Mutating a nanobody against a Clp protease N-terminal domain-containing protein

The target, a Clp protease N-terminal domain-containing protein from Alphaproteobacteria: MFGRLKQNFKDMGTIKTLCEAAERIANEAQQKVPGAEHFVLAALELPDGSAMRVFRKLGISREAFAEALREQHRADLRRAGVSEAVIAGSERGVPPLPRPTTLYNAAPSGESLLKGLAALRKRGVSGPLSGVHVLEVVLAMQHGPTIRAFGQLGRDPASVMAATESEMVLAA

The starting binder, a 116-residue nanobody: QLQLVESGGGLVQAGGSLRLSCTASGSYYGMGWFRQGPGKEREFVAYIRWKTGSIYYADSVKGRFTISRDNAKNTLYLQMNSLKSEDTAVYYCAARRPGGRGVAVWGKGTRVTVSS

Predicted structure:
Amino acid sequence: MFGRLKQNFKDMGTIKTLCEAAERIANEAQQKVPGAEHFVLAALELPDGSAMRVFRKLGISREAFAEALREQHRADLRRAGVSEAVIAGSERGVPPLPRPTTLYNAAPSGESLLKGLAALRKRGVSGPLSGVHVLEVVLAMQHGPTIRAFGQLGRDPASVMAATESEMVLAA
Amino acid sequence: QLQLVESGGGLVQAGGSLRLSCTASGSYYGMGWFRQGPGKEREFVAYIRWKTGSIYYADSVKGRFTISRDNAKNTLYLQMNSLKSEDTAVYYCAARRPGGRGVAVWGKGTRVTVSS
């Protein structure tokens, strides 16, 4: 019982770190609120290193993945009918006004990710919340910019999930 | 509950082949092979997901090792061909339990020695 409470405090700190990094990353990419893809980039900054180890197994640099996400975002805007002039303008780097402090200002995929992370204890997941848990939750969605970015880089989602799961086995 | 028993290790000359087996006494989400060489940390070798059958190999074994499973026998195999001295290690089977428990179950390991 009390060991779970201490674990919950550590997880809350990790979630705070993820939210802050994901918001910064989204804002740097000219997006007001973070989606699940920005939480993946945030997970690569976590001190546990597990998400970065998965990327190394896949032979994917952080920079290559970030570029793939930018291209997928441009593709999304084109599919929504946004002109090339507007797409180019959205990359001007307009800084956000006061940042939201918590989870309620994430995009729908970001909210789904945070709900998935919060539910990990109900699933009986042991050990501290880490970058591989972010990857697992996002990959389980089976759609979205993260999946398409991996595909653009030549990695199908089942292979990325297998690499993620193998890292979970080693970390346990 | 879930228990894993490895077998098939032994001494083999470089260029040779071995097949490792891992029999599980229960349900699992995914299962894989890991190894620990002398003075080294445990490292990933090969993994297969239960539901999709998706397979991932470490670069060092790709093309030489093949992971497979027999669902009727609840057994995971690792066919190791073109063995090198660098493959000398204790090989472990490990599995994730279904339902997201997160805890890996490890076998005791089976020793593989590749002589030159």

The site centred on the target's helix from Ala158 to Leu170, flanked by Lys57, His133, Glu136 and the loop around Val125. Numbering is sequential along each chain and follows no antibody scheme. Every structure and binding outcome here was computed, and none was measured.

Initially, the binder's Phe34, Ala104 and Trp106 gathered around target Val169, while its Tyr47 and Arg49 lay against Ala162 and Glu165. Binder Arg49 and Arg96 both formed salt bridges with Glu165. Each design was made from the best one so far, called the parent, and compared with it.

With p.Tyr29Lys, p.Tyr47His and p.Val103Asn present, the binder's hold was predicted to loosen greatly. Tyr47 had covered target Ala162, Glu165 and Ser166, Tyr29 had rested on Glu165, and Val103 had only grazed Ser126. No reliable binding arrangement emerged. Losing two tyrosines from the helix face was a plausible cause, though no single mutation could be blamed.

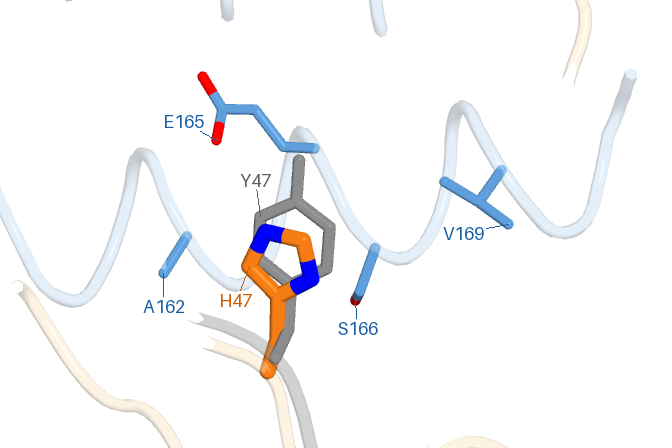
The p.Tyr47His mutation, old side chain gray and new orange, with target Ala162, Glu165, Ser166 and Val169 in blue. Dashes in these pictures mark polar contacts in a single prediction; the text goes by what most predictions agree on, which may be fewer bonds.

Taking on p.Tyr47Arg, p.Ala94Pro and p.Ala104Arg resulted in a large predicted loss of binding. Ala104 had sat against target Val169, with Ala94 just in reach, and the new contacts were uncertain. A charge beside that valine, a proline in the framework or the missing Tyr47 ring could each have hurt.

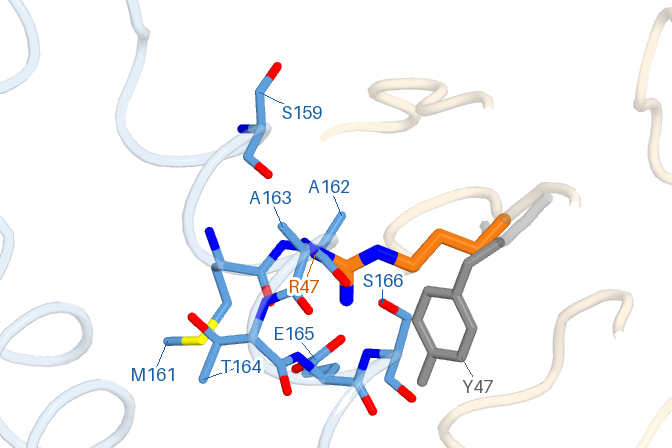
The p.Tyr47Arg mutation overlaid on the parent's pose, with target Ala162, Glu165 and Ser166.

For the p.Gly100Ala, p.Arg101Leu and p.Gly102Arg design, binding was expected to fall far below the parent's. Gly100 had made a backbone-to-backbone hydrogen bond with target Val125, while the other two skimmed the same loop. The design could not be placed with confidence, perhaps because the binder's loop needed backbone angles that glycine adopts most easily.

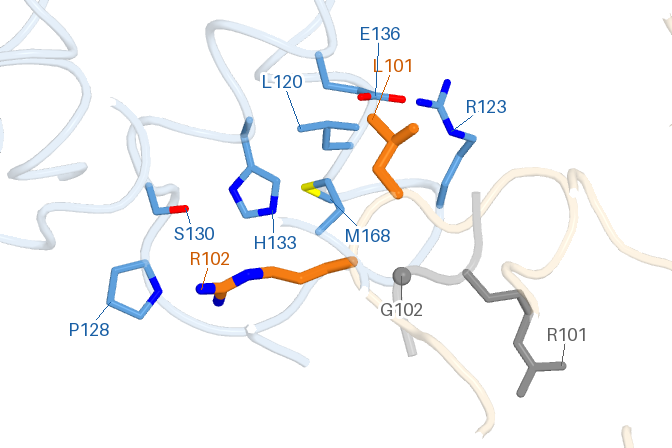
The p.Gly102Arg and p.Arg101Leu mutations, with target Arg123, His133, Glu136 and Met168.

On its own, p.Ala104Leu was predicted to reduce affinity sharply. Alanine's methyl group had fitted against target Val169, whereas leucine left no dependable pose. Both are hydrophobic, so the likely problem was size.

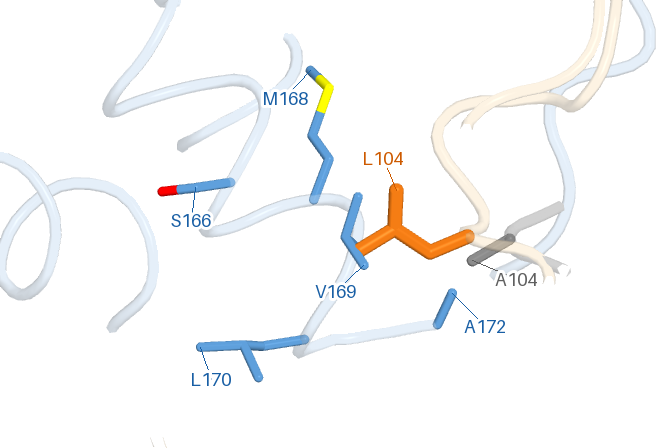
The p.Ala104Leu mutation overlaid on the parent's pose, with target Met168, Val169 and Leu170.

Put simply, p.Arg49Tyr, p.Gly99His and p.Ala104Val made the modelled binder stick less tightly. Arg49 had lain along target Met161 and Ala162 and paired with Glu165, a charge pairing tyrosine cannot supply. Gly99 had only brushed target Arg123. With the new geometry unresolved, crowding by binder Val104 was another possibility.

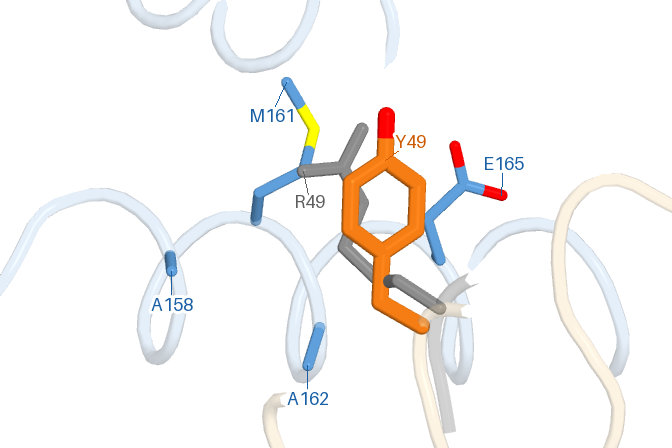
The p.Arg49Tyr mutation, with target Ala158, Met161, Ala162 and Glu165.

When it came to p.Gly99Trp, p.Gly100Leu and p.Ala104Trp, predicted binding got much worse. Small residues facing target Arg123, Val125 and Val169 all became bulky, and no convincing complex formed. That suggested crowding or lost loop flexibility, without showing where.

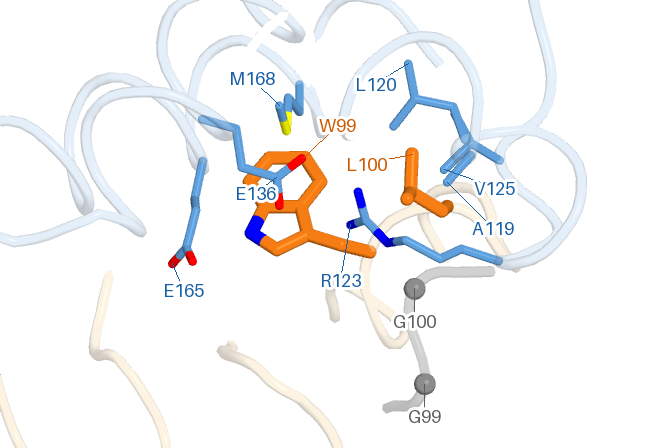
The p.Gly100Leu and p.Gly99Trp mutations overlaid on the parent's pose, with target Leu120, Arg123 and Val125.

With p.Thr52Ser, p.Arg97Thr and p.Arg101Phe in place, the computed hold stayed about the same. Positions 52 and 97 made no lasting contact before or after. Arg101 had skirted the target's loop, whereas Phe101 settled against target Leu120, Val125 and Glu136. The extra packing brought no net gain, and the parent was kept.

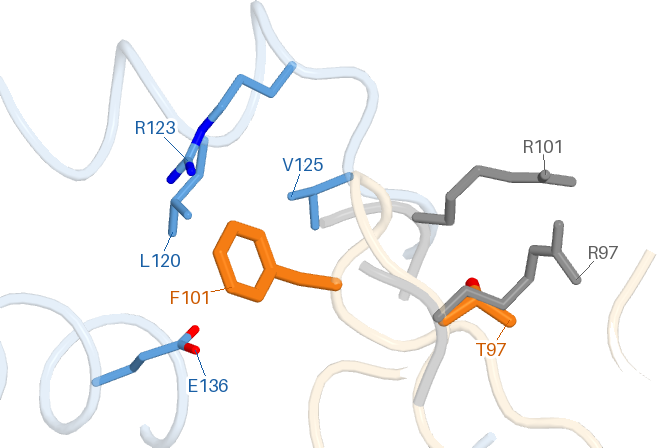
The p.Arg101Phe and p.Arg97Thr mutations, with the parent overlaid on the new pose beside target Leu120, Arg123, Val125 and Glu136.

Giving the binder p.Arg101Leu alone led to a predicted loss of binding. Arginine's light contacts with target Arg123 through Ser126 gave way to an uncertain pose. Those contacts did not explain the loss, and since phenylalanine had been tolerated alongside other mutations, a positive charge did not seem essential.

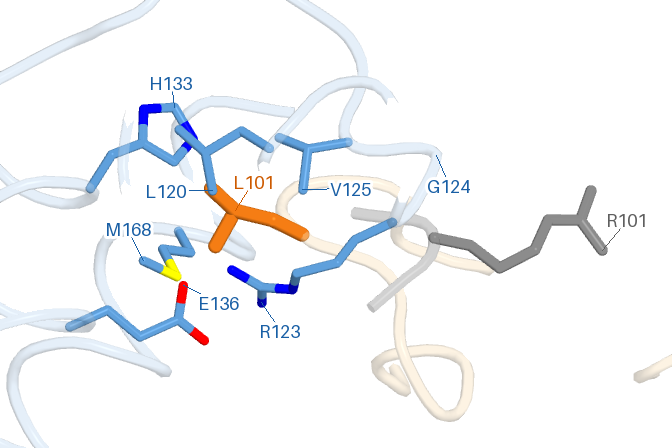
The p.Arg101Leu mutation overlaid on the parent's pose, with target Leu120, Arg123, Gly124 and Val125.

For the p.Ser54Thr design, binding was expected to stay level with the parent's. Both small hydroxyl side chains rested on target Ala158, so the added methyl apparently offered little. It was not carried forward.

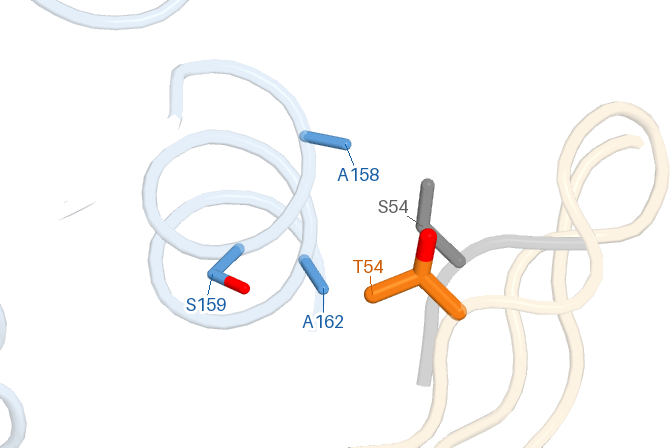
The p.Ser54Thr mutation, with target Ala158, Ser159 and Ala162.

Compared with the parent, p.Tyr47Gly, p.Gly99Glu and p.Ala104Phe were predicted to cut affinity severely. Glu99 might in principle have paired with target Arg123, but there was no trustworthy pose to show it. Removing the ring from the helix face and adding bulk beside target Val169 were both plausible liabilities.

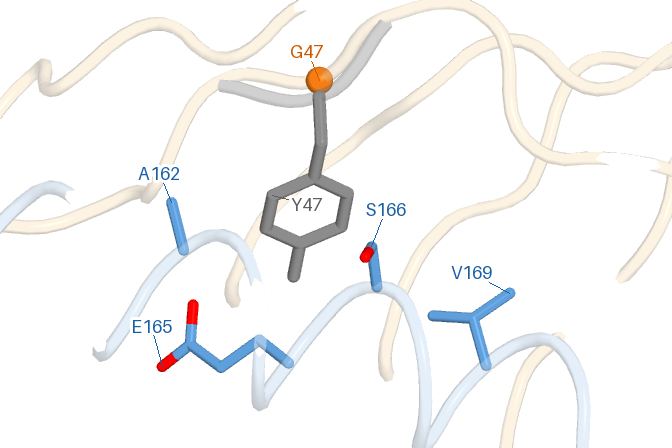
The p.Tyr47Gly mutation overlaid on the parent's pose, with target Ala162, Glu165, Ser166 and Val169.

In short, p.Tyr47Ser, p.Ser54Val and p.Gly100Trp made the binder stick far less tightly in the prediction. Its placement was unclear. Serine probably could not cover the helix as tyrosine had, and tryptophan may have disturbed the backbone bond to target Val125. Valine's effect beside target Ala158 could not be separated out.

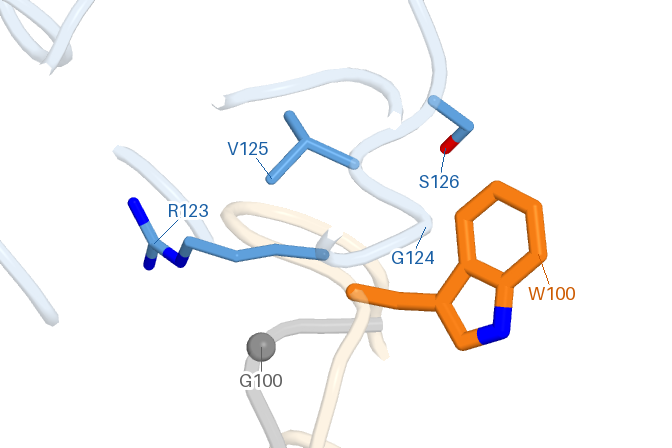
The p.Gly100Trp mutation overlaid on the parent's pose, with target Arg123 through Ser126.

As for p.Arg49Asn, computed binding got worse. No well-defined complex remained. Short, neutral asparagine could presumably replace neither arginine's reach along target Met161 and Ala162 nor its salt bridge with Glu165.

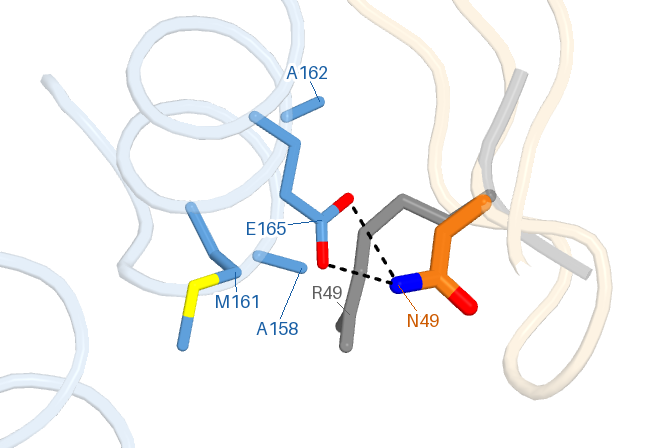
The p.Arg49Asn mutation, with target Ala158, Met161, Ala162 and Glu165.

With p.Arg49Tyr, p.Arg101Thr and p.Gly102Phe present, the hold was predicted to weaken greatly. The charge that position 49 had offered target Glu165 was again removed, and two residues near target Val125 and Ser126 changed with it. Without a credible pose, their shares of the loss stayed unknown.

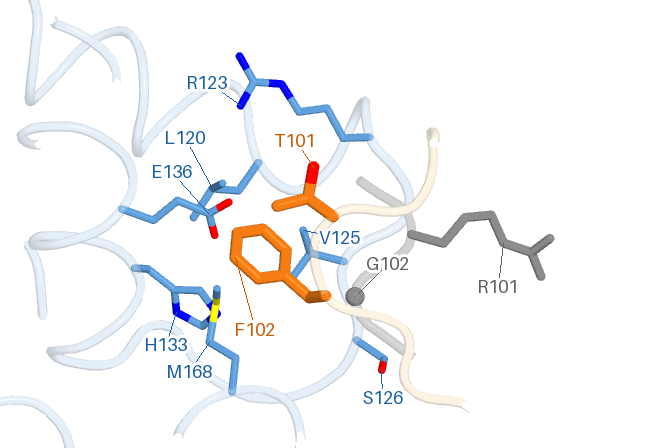
The p.Gly102Phe and p.Arg101Thr mutations, with target Val125, Ser126, His133 and Met168.

Taking on p.Gly102Asn resulted in a predicted improvement in binding. Glycine had only grazed target Val125, Ser126 and Ala172, whereas asparagine hydrogen-bonded to target His133. Binder Arg101 also gained a hydrogen bond to the target's Gly127 backbone, and binder Trp106 met Leu170. A compact amide seemed to suit this partly polar edge, and the design became the parent.

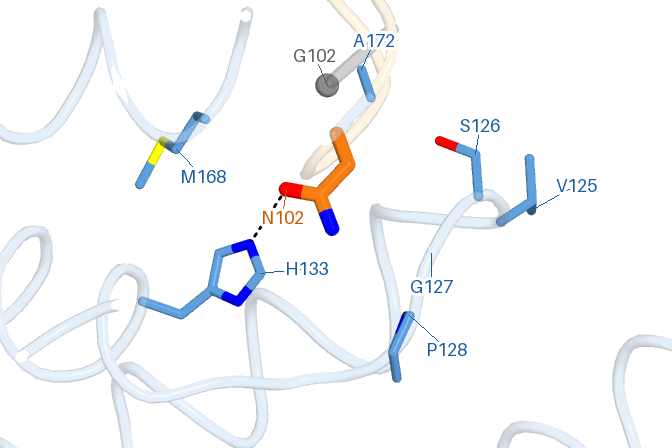
The p.Gly102Asn mutation, with target Val125, Ser126, Gly127 and His133.

Once p.Tyr29Glu, p.Thr52Asp and p.Tyr56Ile were added, binding was expected to increase over that parent. Position 29 still only brushed target Glu165, and Asp52 just reached Ala158. Ile56 kept tyrosine's packing against target Lys57, Ala162 and Ala163, but lost Leu58 and the hydrogen bond to the Lys57 backbone. The contacts gained with Asn102 also disappeared, so contacts did not explain the improvement. All three mutations were carried forward.

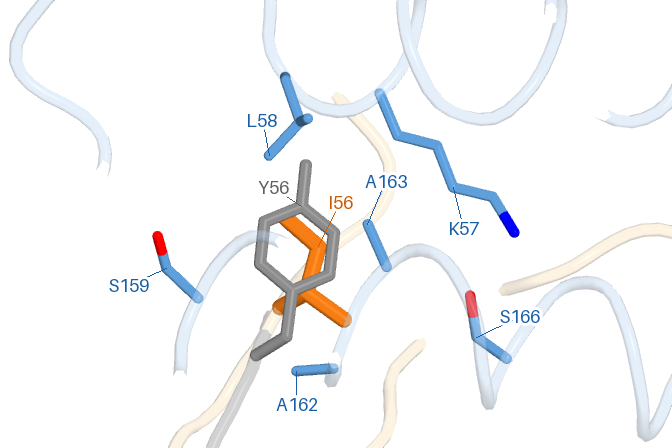
The p.Tyr56Ile mutation, with target Lys57, Leu58, Ala162 and Ala163.

Against this parent, p.Asp52Tyr, p.Ile56Leu and p.Ala104Phe were predicted to reduce affinity greatly. Tyr52 lightly touched target Gln142 and Ala158, and Leu56 lost Lys57. Phe104 spread across target Met168, Val169 and Ala172, but binder Arg96 lost its packing against Glu165 and Val169, perhaps displaced by the ring. Binder Glu29 also came near the like charge of Glu165. The return of Asn102's bond to target His133 did not compensate.

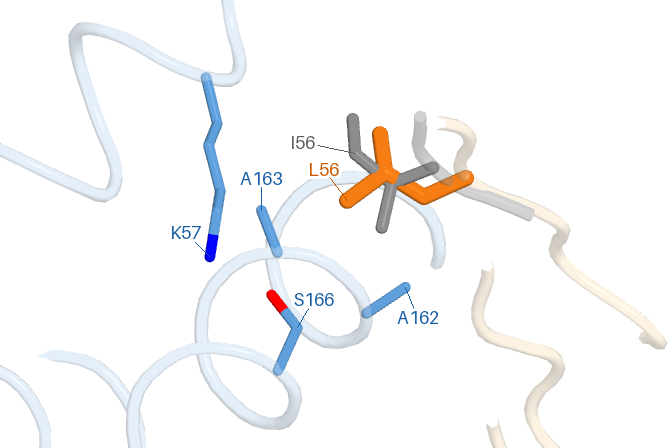
The p.Ile56Leu mutation, with target Lys57, Ala162, Ala163 and Ser166.

Put simply, the reversion p.Ile56Tyr made the modelled binder stick less tightly. Tyrosine recovered both target Leu58 and the hydrogen bond to the Lys57 backbone, so the contacts gave no obvious reason. This single change did show that isoleucine was favored in this background, possibly for its fit against target Ala162 and Ala163, and it stayed.

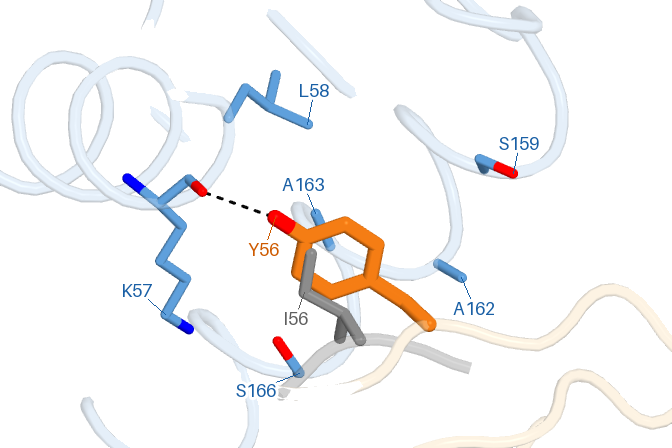
The p.Ile56Tyr mutation, with target Lys57, Leu58, Ala162 and Ala163.

The best design overall carried p.Tyr29Glu, p.Thr52Asp, p.Tyr56Ile and p.Gly102Asn. It was predicted to bind far better than the start, with moderate confidence in its interface.

Its sequence: QLQLVESGGGLVQAGGSLRLSCTASGSYEGMGWFRQGPGKEREFVAYIRWKDGSIIYADSVKGRFTISRDNAKNTLYLQMNSLKSEDTAVYYCAARRPGGRNVAVWGKGTRVTVSS

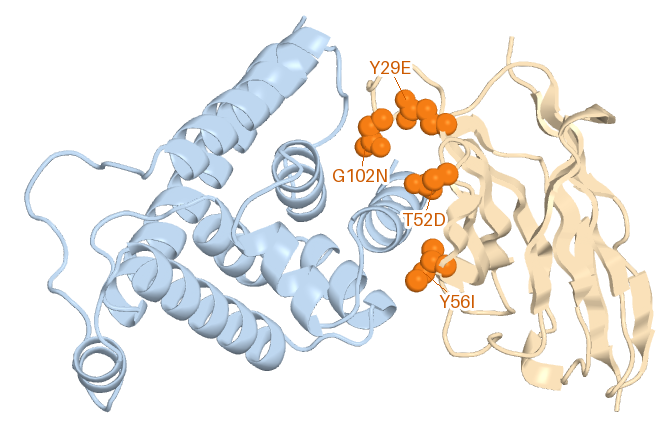
The whole final complex, with the target pale blue, the binder pale orange and side chains that differ from the start as orange spheres.

The predictions favored a binder that cupped target Val169 and Leu170 with hydrophobic residues, using aromatic Phe34 and Trp106 beside a small Ala104. Along the helix, they favored keeping binder Tyr47 and the long, positive Arg49, which finally engaged target Glu165 through a hydrogen bond and a salt bridge respectively, with binder Arg96 packed alongside. Single mutations supported Arg49 and Ala104, whereas Tyr47 changed only in combinations, and Phe34, Arg96 and Trp106 were never varied.

At the binder's edges, the predictions favored isoleucine over tyrosine at 56 and asparagine at 102, and accepted serine or threonine at 54. They argued against enlarging Ala104, removing Arg49 or putting leucine at 101 and, less directly, against replacing Tyr47, Gly99 or Gly100.